# Mutating a nanobody against a Comamonadaceae transcriptional regulator

The target was a transcriptional regulator from Comamonadaceae, or possibly one domain of it.

Target sequence: MNLRSYLDLLPHGDIRKFAQRLCISSVYLQQLAARLDGRRPSPGLCRRIERETDGAVTLAELRPEDWMEIWPEIAESQSAAIVPA

The binder was a 120-residue nanobody, numbered sequentially along its chain.

Starting sequence: QVQLQESGGGLVQPGGSLRLSCTASESLSHFLTMGWYRQISGKERELVARITITSGFTDYSDSVKGRFTITRDNTKNTVYLQMNSLKRGDTAVYYCNALFVEDKRLTKIWGQGTQVTVSS

This is the structural model for those sequences.
């Protein structure tokens, strides 16, 4: 799911706690969720968001344009998981 | 109630292989993610492998990359963990986990766990 949809499922007040666990401001988190000015989380932040959301928000969702270039080993393992031997 | 049933644990020699299965009581399309966690004795439960059901996107802990593979069979409502090149350090209770939305809330459920023992 996208980051905006994930945040919309959180109880009121829990978005601030989520931003704190990510070590970012709530304002920056909301900007990322709104995709303001084409902003994308850094590669490290993407990994933290993926872990903190239990994989509901993926690397490919957070950086759709370049995630395969940043994590080629992960992109290759997706193909292996789908293709039978 | 949504339930997870695990199977496939056991005793194996170092370098051996096992395949864990986790069958859900619902269609896999009901879930956001499914995955495997493990608890090594005296330590906290840790992620092993996860699959995002909607995209098929997979994630692995660094300690198992290249050795373990998570896959799914939507027709059997089952997620698998193929464990190859097992080491003594892989000895743990392995838990299946699923994340889904219920009543507009994120809900996480766990299986009962299956013991994997790597010993010569």
């Amino acid at each position: 799911m996208n980051l905006r949809s994930y945040l919309d499922l959180l109880p009121h007040g829990d978005i601030r706690k989520f931003a704190q666990r990510l070590c970012i401001s709530s304002v920056y988190l909301q900007q990322l969720a709104a995709r303001l000015d084409g902003r994308r989380p850094s590669p490290g932040l993407c990994r933290r968001i993926e872990r903190e959301t239990d994989g509901a928000v993926t690397l490919a969702e957070l950086r759709p344009e370049d995630w395969m270039e940043i994590w080629p080993e992960i992109a290759e393992s997706q193909s292996a998981a789908i293709v039978p031997a | 109630q949504v339930q997870l049933q695990e199977s496939g644990g056991g005793l194996v020699q170092p370098g051996g292989s096992l395949r864990l299965s986790c069958t859900a009581s619902e269609s896999l399309s009901h879930f956001l993610t499914m995955g495997w966690y493990r608890q090594i004795s005296g330590k906290e439960r840790e992620l092993v492998a996860r699959i995002t059901i909607t995209s098929g996107f997979t994630d692995y802990s660094d300690s198992v990359k290249g050795r373990f593979t998570i896959t799914r069979d939507n027709t059997k409502n089952t997620v698998y963990l193929q464990m190859n090149s097992l080491k003594r350090g892989d000895t743990a209770v392995y838990y299946c986990n699923a994340l889904f939305v219920e009543d507009k809330r994120l809900t996480k459920i766990w299986g009962q766990g299956t013991q994997v023992t790597v010993s010569s």

The site on the target centred on the Asp54–Thr58 loop, with helical residues including Tyr6, Leu9, Glu50, Trp67 and Gln78 around it. All structures and binding effects here were computed, and none was measured.

## 1. Position 58

This variant put methionine in place of the binder's CDR2 Thr58, which had hydrogen-bonded to target Gln78 through both backbone and side chain. The mutation was predicted to be an improvement and was kept. Methionine retained the backbone bond and lay against Gln78, suggesting that packing was worth more here than the hydroxyl's bond.

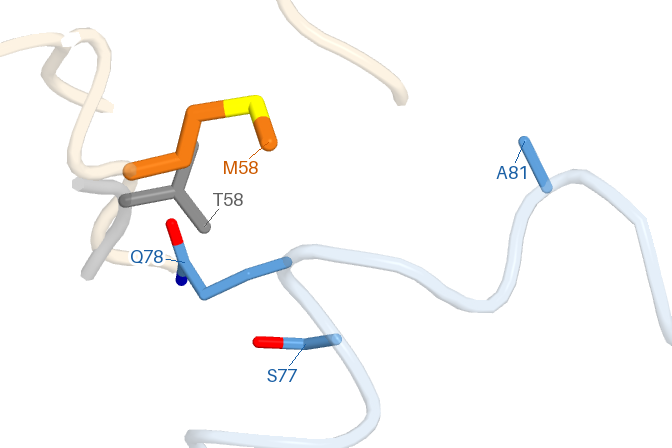
Binder Met58 near target Ser77, Gln78 and Ala81, with the old side chain gray, the new orange and target residues blue. The close-ups each come from a single predicted structure, whose polar contacts are dashed; the text follows the consensus of the predictions, so the two can differ.

## 2. Positions 50 and 57

In CDR2, lysine replaced Arg50 and tyrosine replaced Phe57. Arg50 had bonded to target Asp54's backbone, while Phe57 had rested against target Thr58, Leu59, Ala60, Trp67, Ile74 and Gln78. Carrying both, the binder was badly impaired in predicted binding relative to the best design so far. No reliable complex emerged, and either mutation could have been responsible.

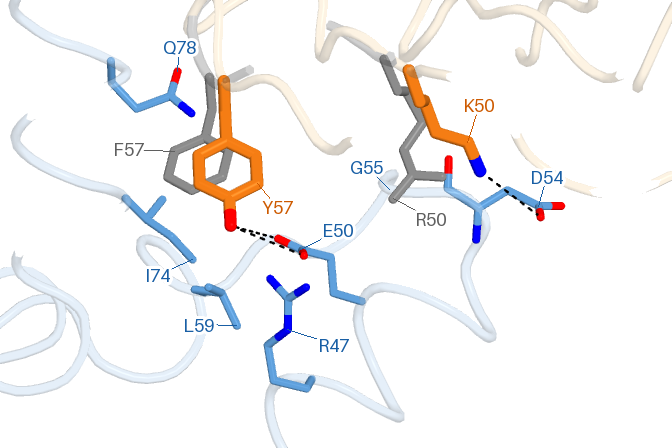
Binder Lys50 and Tyr57 near target Glu50, Asp54, Leu59 and Ile74.

## 3. Position 52

Aspartate went in place of CDR2 Thr52, which had bonded to target Gly55's backbone and touched target Thr58. Computed affinity came out about even, so threonine stayed. Aspartate lost the bond but kept the packing, so that bond was apparently dispensable.

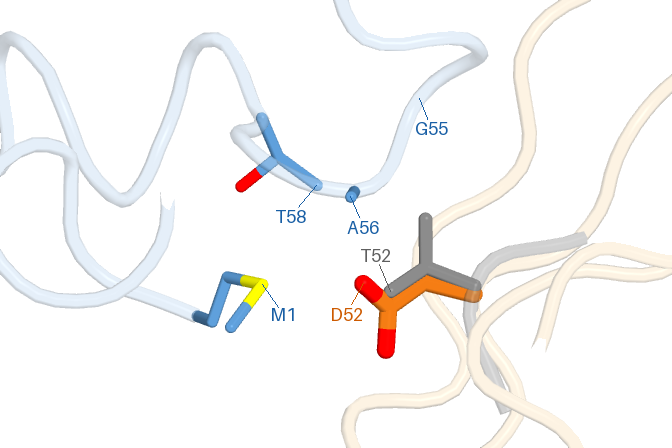
Binder Asp52 near target Gly55, Ala56 and Thr58.

## 4. Positions 32 and 57

Isoleucine replaced CDR1 Leu32, which had grazed target Met1 and Ala56, and glutamine replaced Phe57 in the patch around target Trp67. The result was a weaker binder in the model. Ile32 packed more closely and Gln57 bonded to target Glu50, but of the ring's contacts only Ile74 remained, and Met58 lost hold of target Gln78. Losing the ring was the likelier cause, though it was not tested alone.

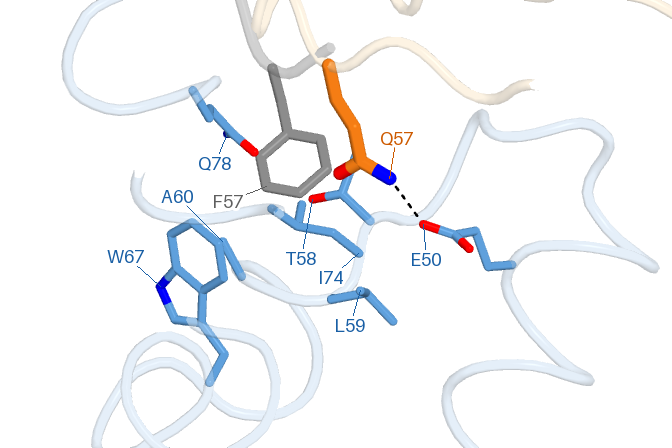
Binder Gln57 near target Glu50, Trp67 and Ile74.

## 5. Positions 33 and 54

Valine replaced CDR1 Thr33, which had bonded to target Asp54's backbone and touched Gly55. Glutamate replaced the binder's CDR2 Thr54, which had no lasting contact. Bearing both, the binder was predicted to bind more strongly and became the best design so far. Val33 covered target Gly55 and Ala56, Glu54 made no lasting contact, and Arg50 moved its backbone bond from target Asp54 to Glu50. Nonpolar packing may have helped, but neither mutation was isolated.

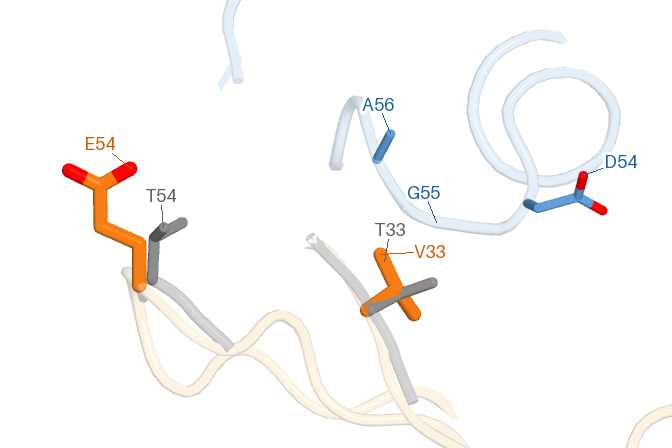
Binder Val33 and Glu54, with target Asp54, Gly55 and Ala56.

## 6. Position 104

Valine went in place of CDR3 Lys104, which had only brushed target Leu9. Relative to the best design so far, this made the modelled interaction much weaker. Valine brushed Leu9 too, so the contacts did not explain the drop.

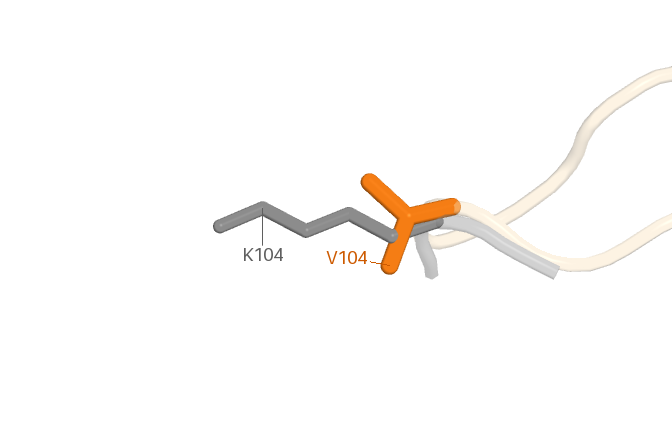
Binder Val104 in place of lysine, with no target residue close enough to draw.

## 7. Positions 33 and 101

Tyrosine replaced Val33, which had covered target Gly55 and Ala56, and arginine replaced CDR3 Val101, which had touched target Leu9. The pair was predicted to be a large setback. Tyr33 bonded to target Asp54 and Arg101 still reached Leu9, but the binder shifted and Arg50 lost its contacts. Either larger side chain may have forced the move.

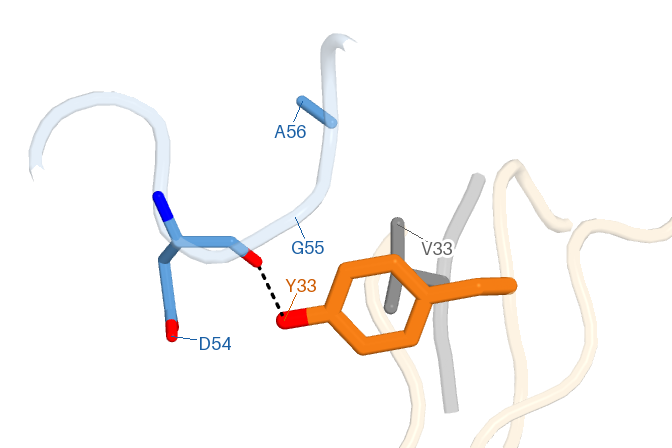
Binder Tyr33 near target Asp54, Gly55 and Ala56.

## 8. Positions 52 and 104

Leucine replaced Thr52, the partner of target Gly55 and Thr58, and isoleucine replaced Lys104 at the edge of target Leu9. Carrying these, the binder was severely impaired in computed binding. Its placement was too uncertain to interpret, although both mutations had traded a polar side chain for a greasy one.

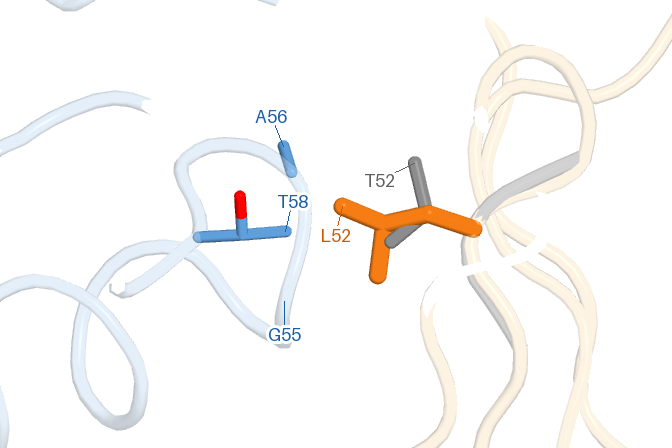
Binder Leu52 near target Gly55, Ala56 and Thr58, with the variant overlaid on the earlier design's pose.

## 9. Position 108

Methionine went in place of CDR3 Lys108, which had formed a salt bridge with target Asp54. Predicted affinity came out far behind the best design so far. The model found no dependable arrangement. Methionine is similar in shape but uncharged, so the lost charge pair was a plausible cause.

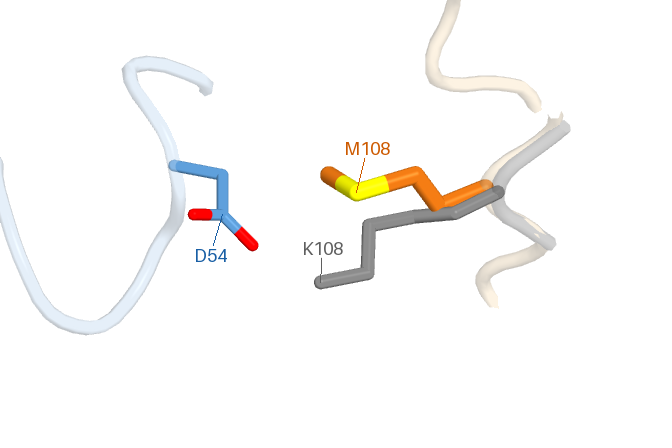
Binder Met108 near target Asp54.

## 10. Positions 105 and 108

Glycine replaced CDR3 Arg105, which had skimmed target Leu9, and arginine replaced Lys108 opposite target Asp54. The binder ended up much weaker in the prediction. Arg108 kept the salt bridge and added packing, while Leu32 gained contact with target Met1, so the contacts offered no explanation. Glycine may have loosened the loop, or arginine may have fitted poorly.

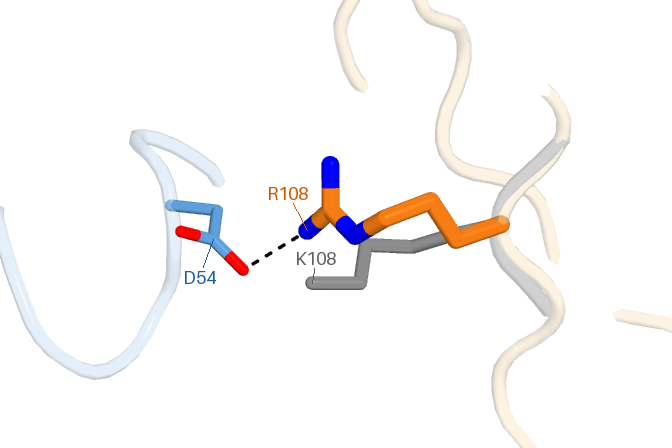
Binder Arg108 near target Asp54.

## 11. Position 52

Leucine alone went in place of Thr52, beside target Gly55 and Thr58. Bearing it, the binder was expected to bind far less strongly. Leucine still touched Thr58 but could not bond to Gly55. Val33 also lost target Gly55, Arg50 its bond to Glu50, and Phe57 its contact with Leu59. Since aspartate had been tolerated without the Gly55 bond, nonpolar bulk against the loop seemed the likelier problem.

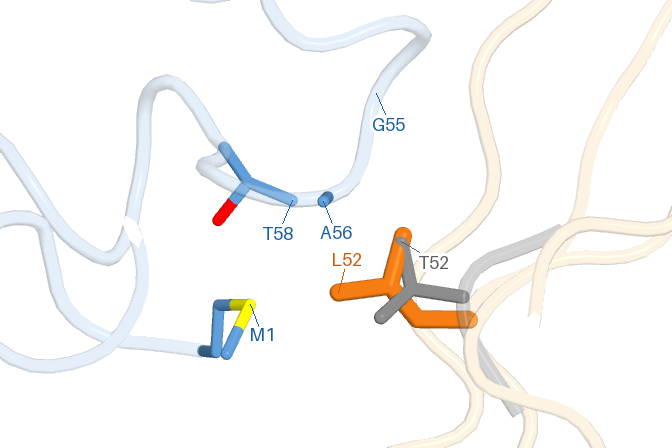
Binder Leu52 near target Met1, Gly55, Ala56 and Thr58.

## 12. Position 31

Leucine replaced CDR1 Phe31, which had no persistent target contact. This left the modelled interaction neither stronger nor weaker, and phenylalanine stayed. Leu31 also remained clear of the target. Leu32 gained target Met1, while Val33 lost Gly55 and Thr52 lost its contacts, with little apparent net effect.

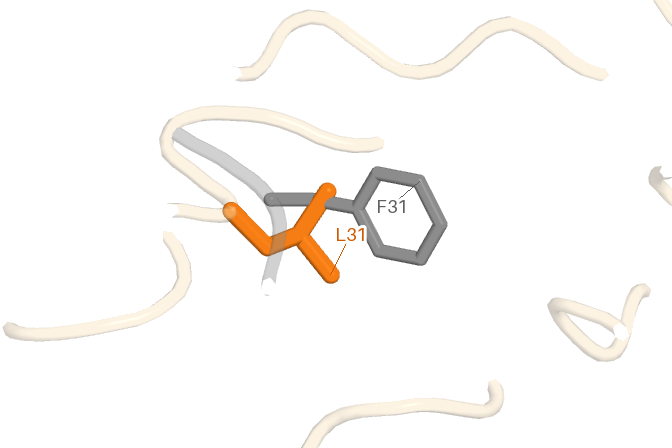
Binder Leu31 in place of phenylalanine, with no target residue near enough to show.

## 13. Position 33

Glutamate went in place of Val33, over target Gly55 and Ala56. The mutation was predicted to be a major setback. No trustworthy pose resulted, but a longer, negative side chain would probably have sat badly against this loop and its acidic Asp54.

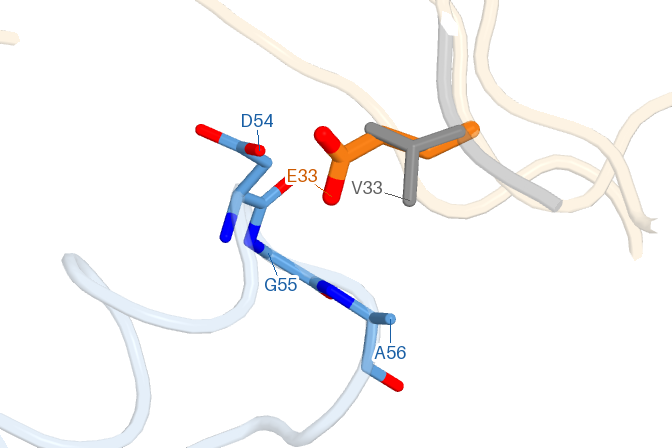
Binder Glu33 near target Asp54, Gly55 and Ala56, with the variant superimposed on the earlier design's pose.

## 14. Position 50

Lysine alone replaced Arg50, which had bonded to target Glu50's backbone and lain across Asp54 and Gly55. Carrying it, the binder was greatly impaired in predicted binding. Lysine kept only the Gly55 contact, although Phe57 gained contact with target Ile74. With the charge unchanged, arginine's flat, hydrogen-bonding guanidinium group was probably what mattered.

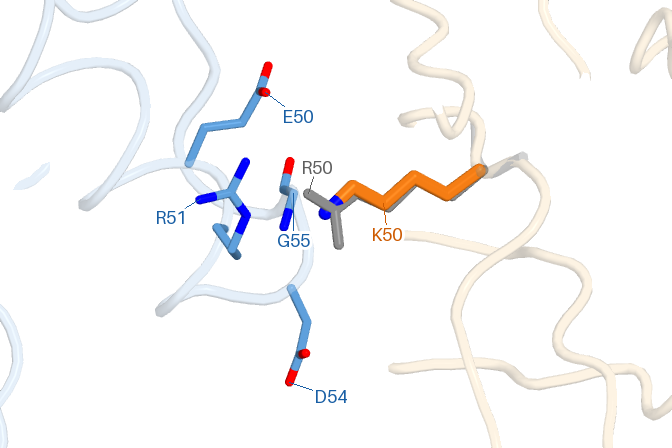
Binder Lys50 near target Glu50, Arg51, Asp54 and Gly55.

## 15. Positions 101 and 105

Tryptophan replaced Val101, which had rested on target Leu9, and serine replaced Arg105, which had scarcely reached it. Computed affinity came out far behind the best design so far. The complex could not be placed with confidence, leaving open whether the bulky ring or the lost arginine was to blame.

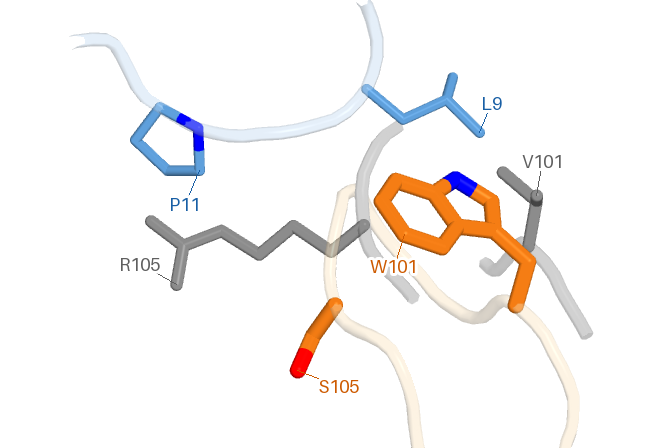
Binder Trp101 and Ser105, with target Leu9 and Pro11.

## 16. Position 52

Asparagine went in place of Thr52, which had bonded to target Gly55 and touched Thr58. The binder ended up stronger in the model, and the mutation was kept. Asn52 bonded to the backbones of both Gly55 and Ala56 while still touching Thr58, and Phe57 gained contact with target Ile74. The amide, similar to leucine in size but polar, seemed to suit the exposed backbone.

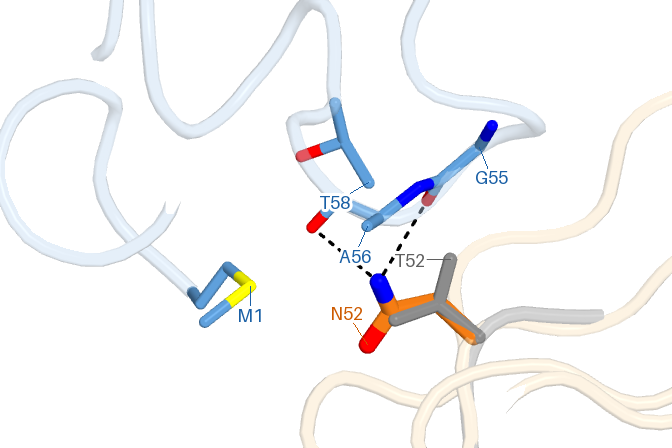
Binder Asn52 near target Met1, Gly55, Ala56 and Thr58.

## 17. Position 58

Threonine returned in place of Met58, which had packed against target Gln78 and bonded to it through the backbone. Bearing this reversion, the binder was predicted to bind less strongly, so methionine stayed. Threonine regained its side-chain bond and touched target Ala81, but these apparently did not make up for methionine's packing on Gln78.

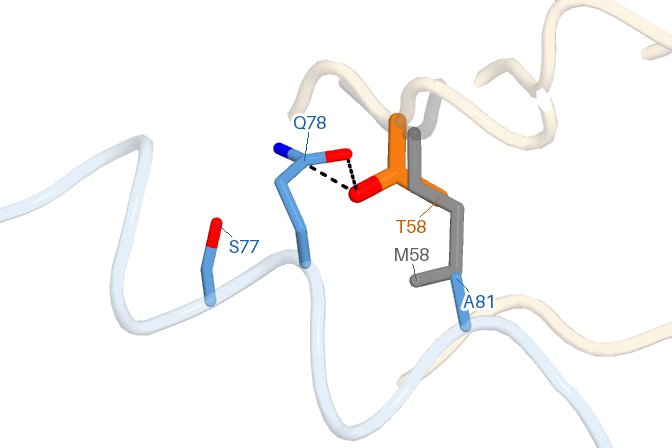
Binder Thr58 in place of methionine, near target Ser77, Gln78 and Ala81.

## What this target wanted from a binder

The best design overall was variant 16, carrying Val33, Asn52, Glu54 and Met58. It had a confidently modelled interface and far better predicted binding than the start.

Final sequence: QVQLQESGGGLVQPGGSLRLSCTASESLSHFLVMGWYRQISGKERELVARINIESGFMDYSDSVKGRFTITRDNTKNTVYLQMNSLKRGDTAVYYCNALFVEDKRLTKIWGQGTQVTVSS

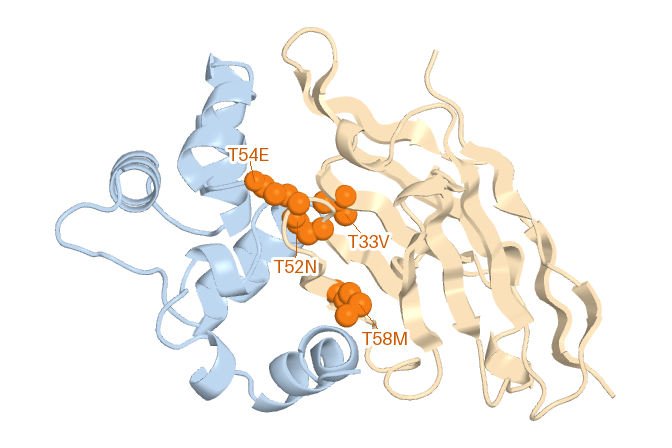
The final complex, with the target pale blue, the binder pale orange and side chains differing from the start as orange spheres.

Around the target's central loop, the predictions favored a binder with arginine at 50, asparagine at 52 for backbone hydrogen bonds, and lysine at 108 to pair with target Asp54. A small nonpolar valine at 33 also looked suitable, though it arrived together with Glu54.

On the flanks, they favored methionine at 58 against target Gln78 and keeping Phe57 in the patch around Trp67. Binder Val101 and Leu106 covered target Leu9, with Leu106 also reaching Tyr6. Positions 57 and 101 were only changed alongside others, and 106 was never changed, so their requirements were less certain.

The predictions argued against glutamate at 33, lysine at 50, leucine at 52 and methionine at 108. They also counselled caution at the tip of CDR3, where every variant altering Lys104 or Arg105 fared much worse even though those residues hardly met the target.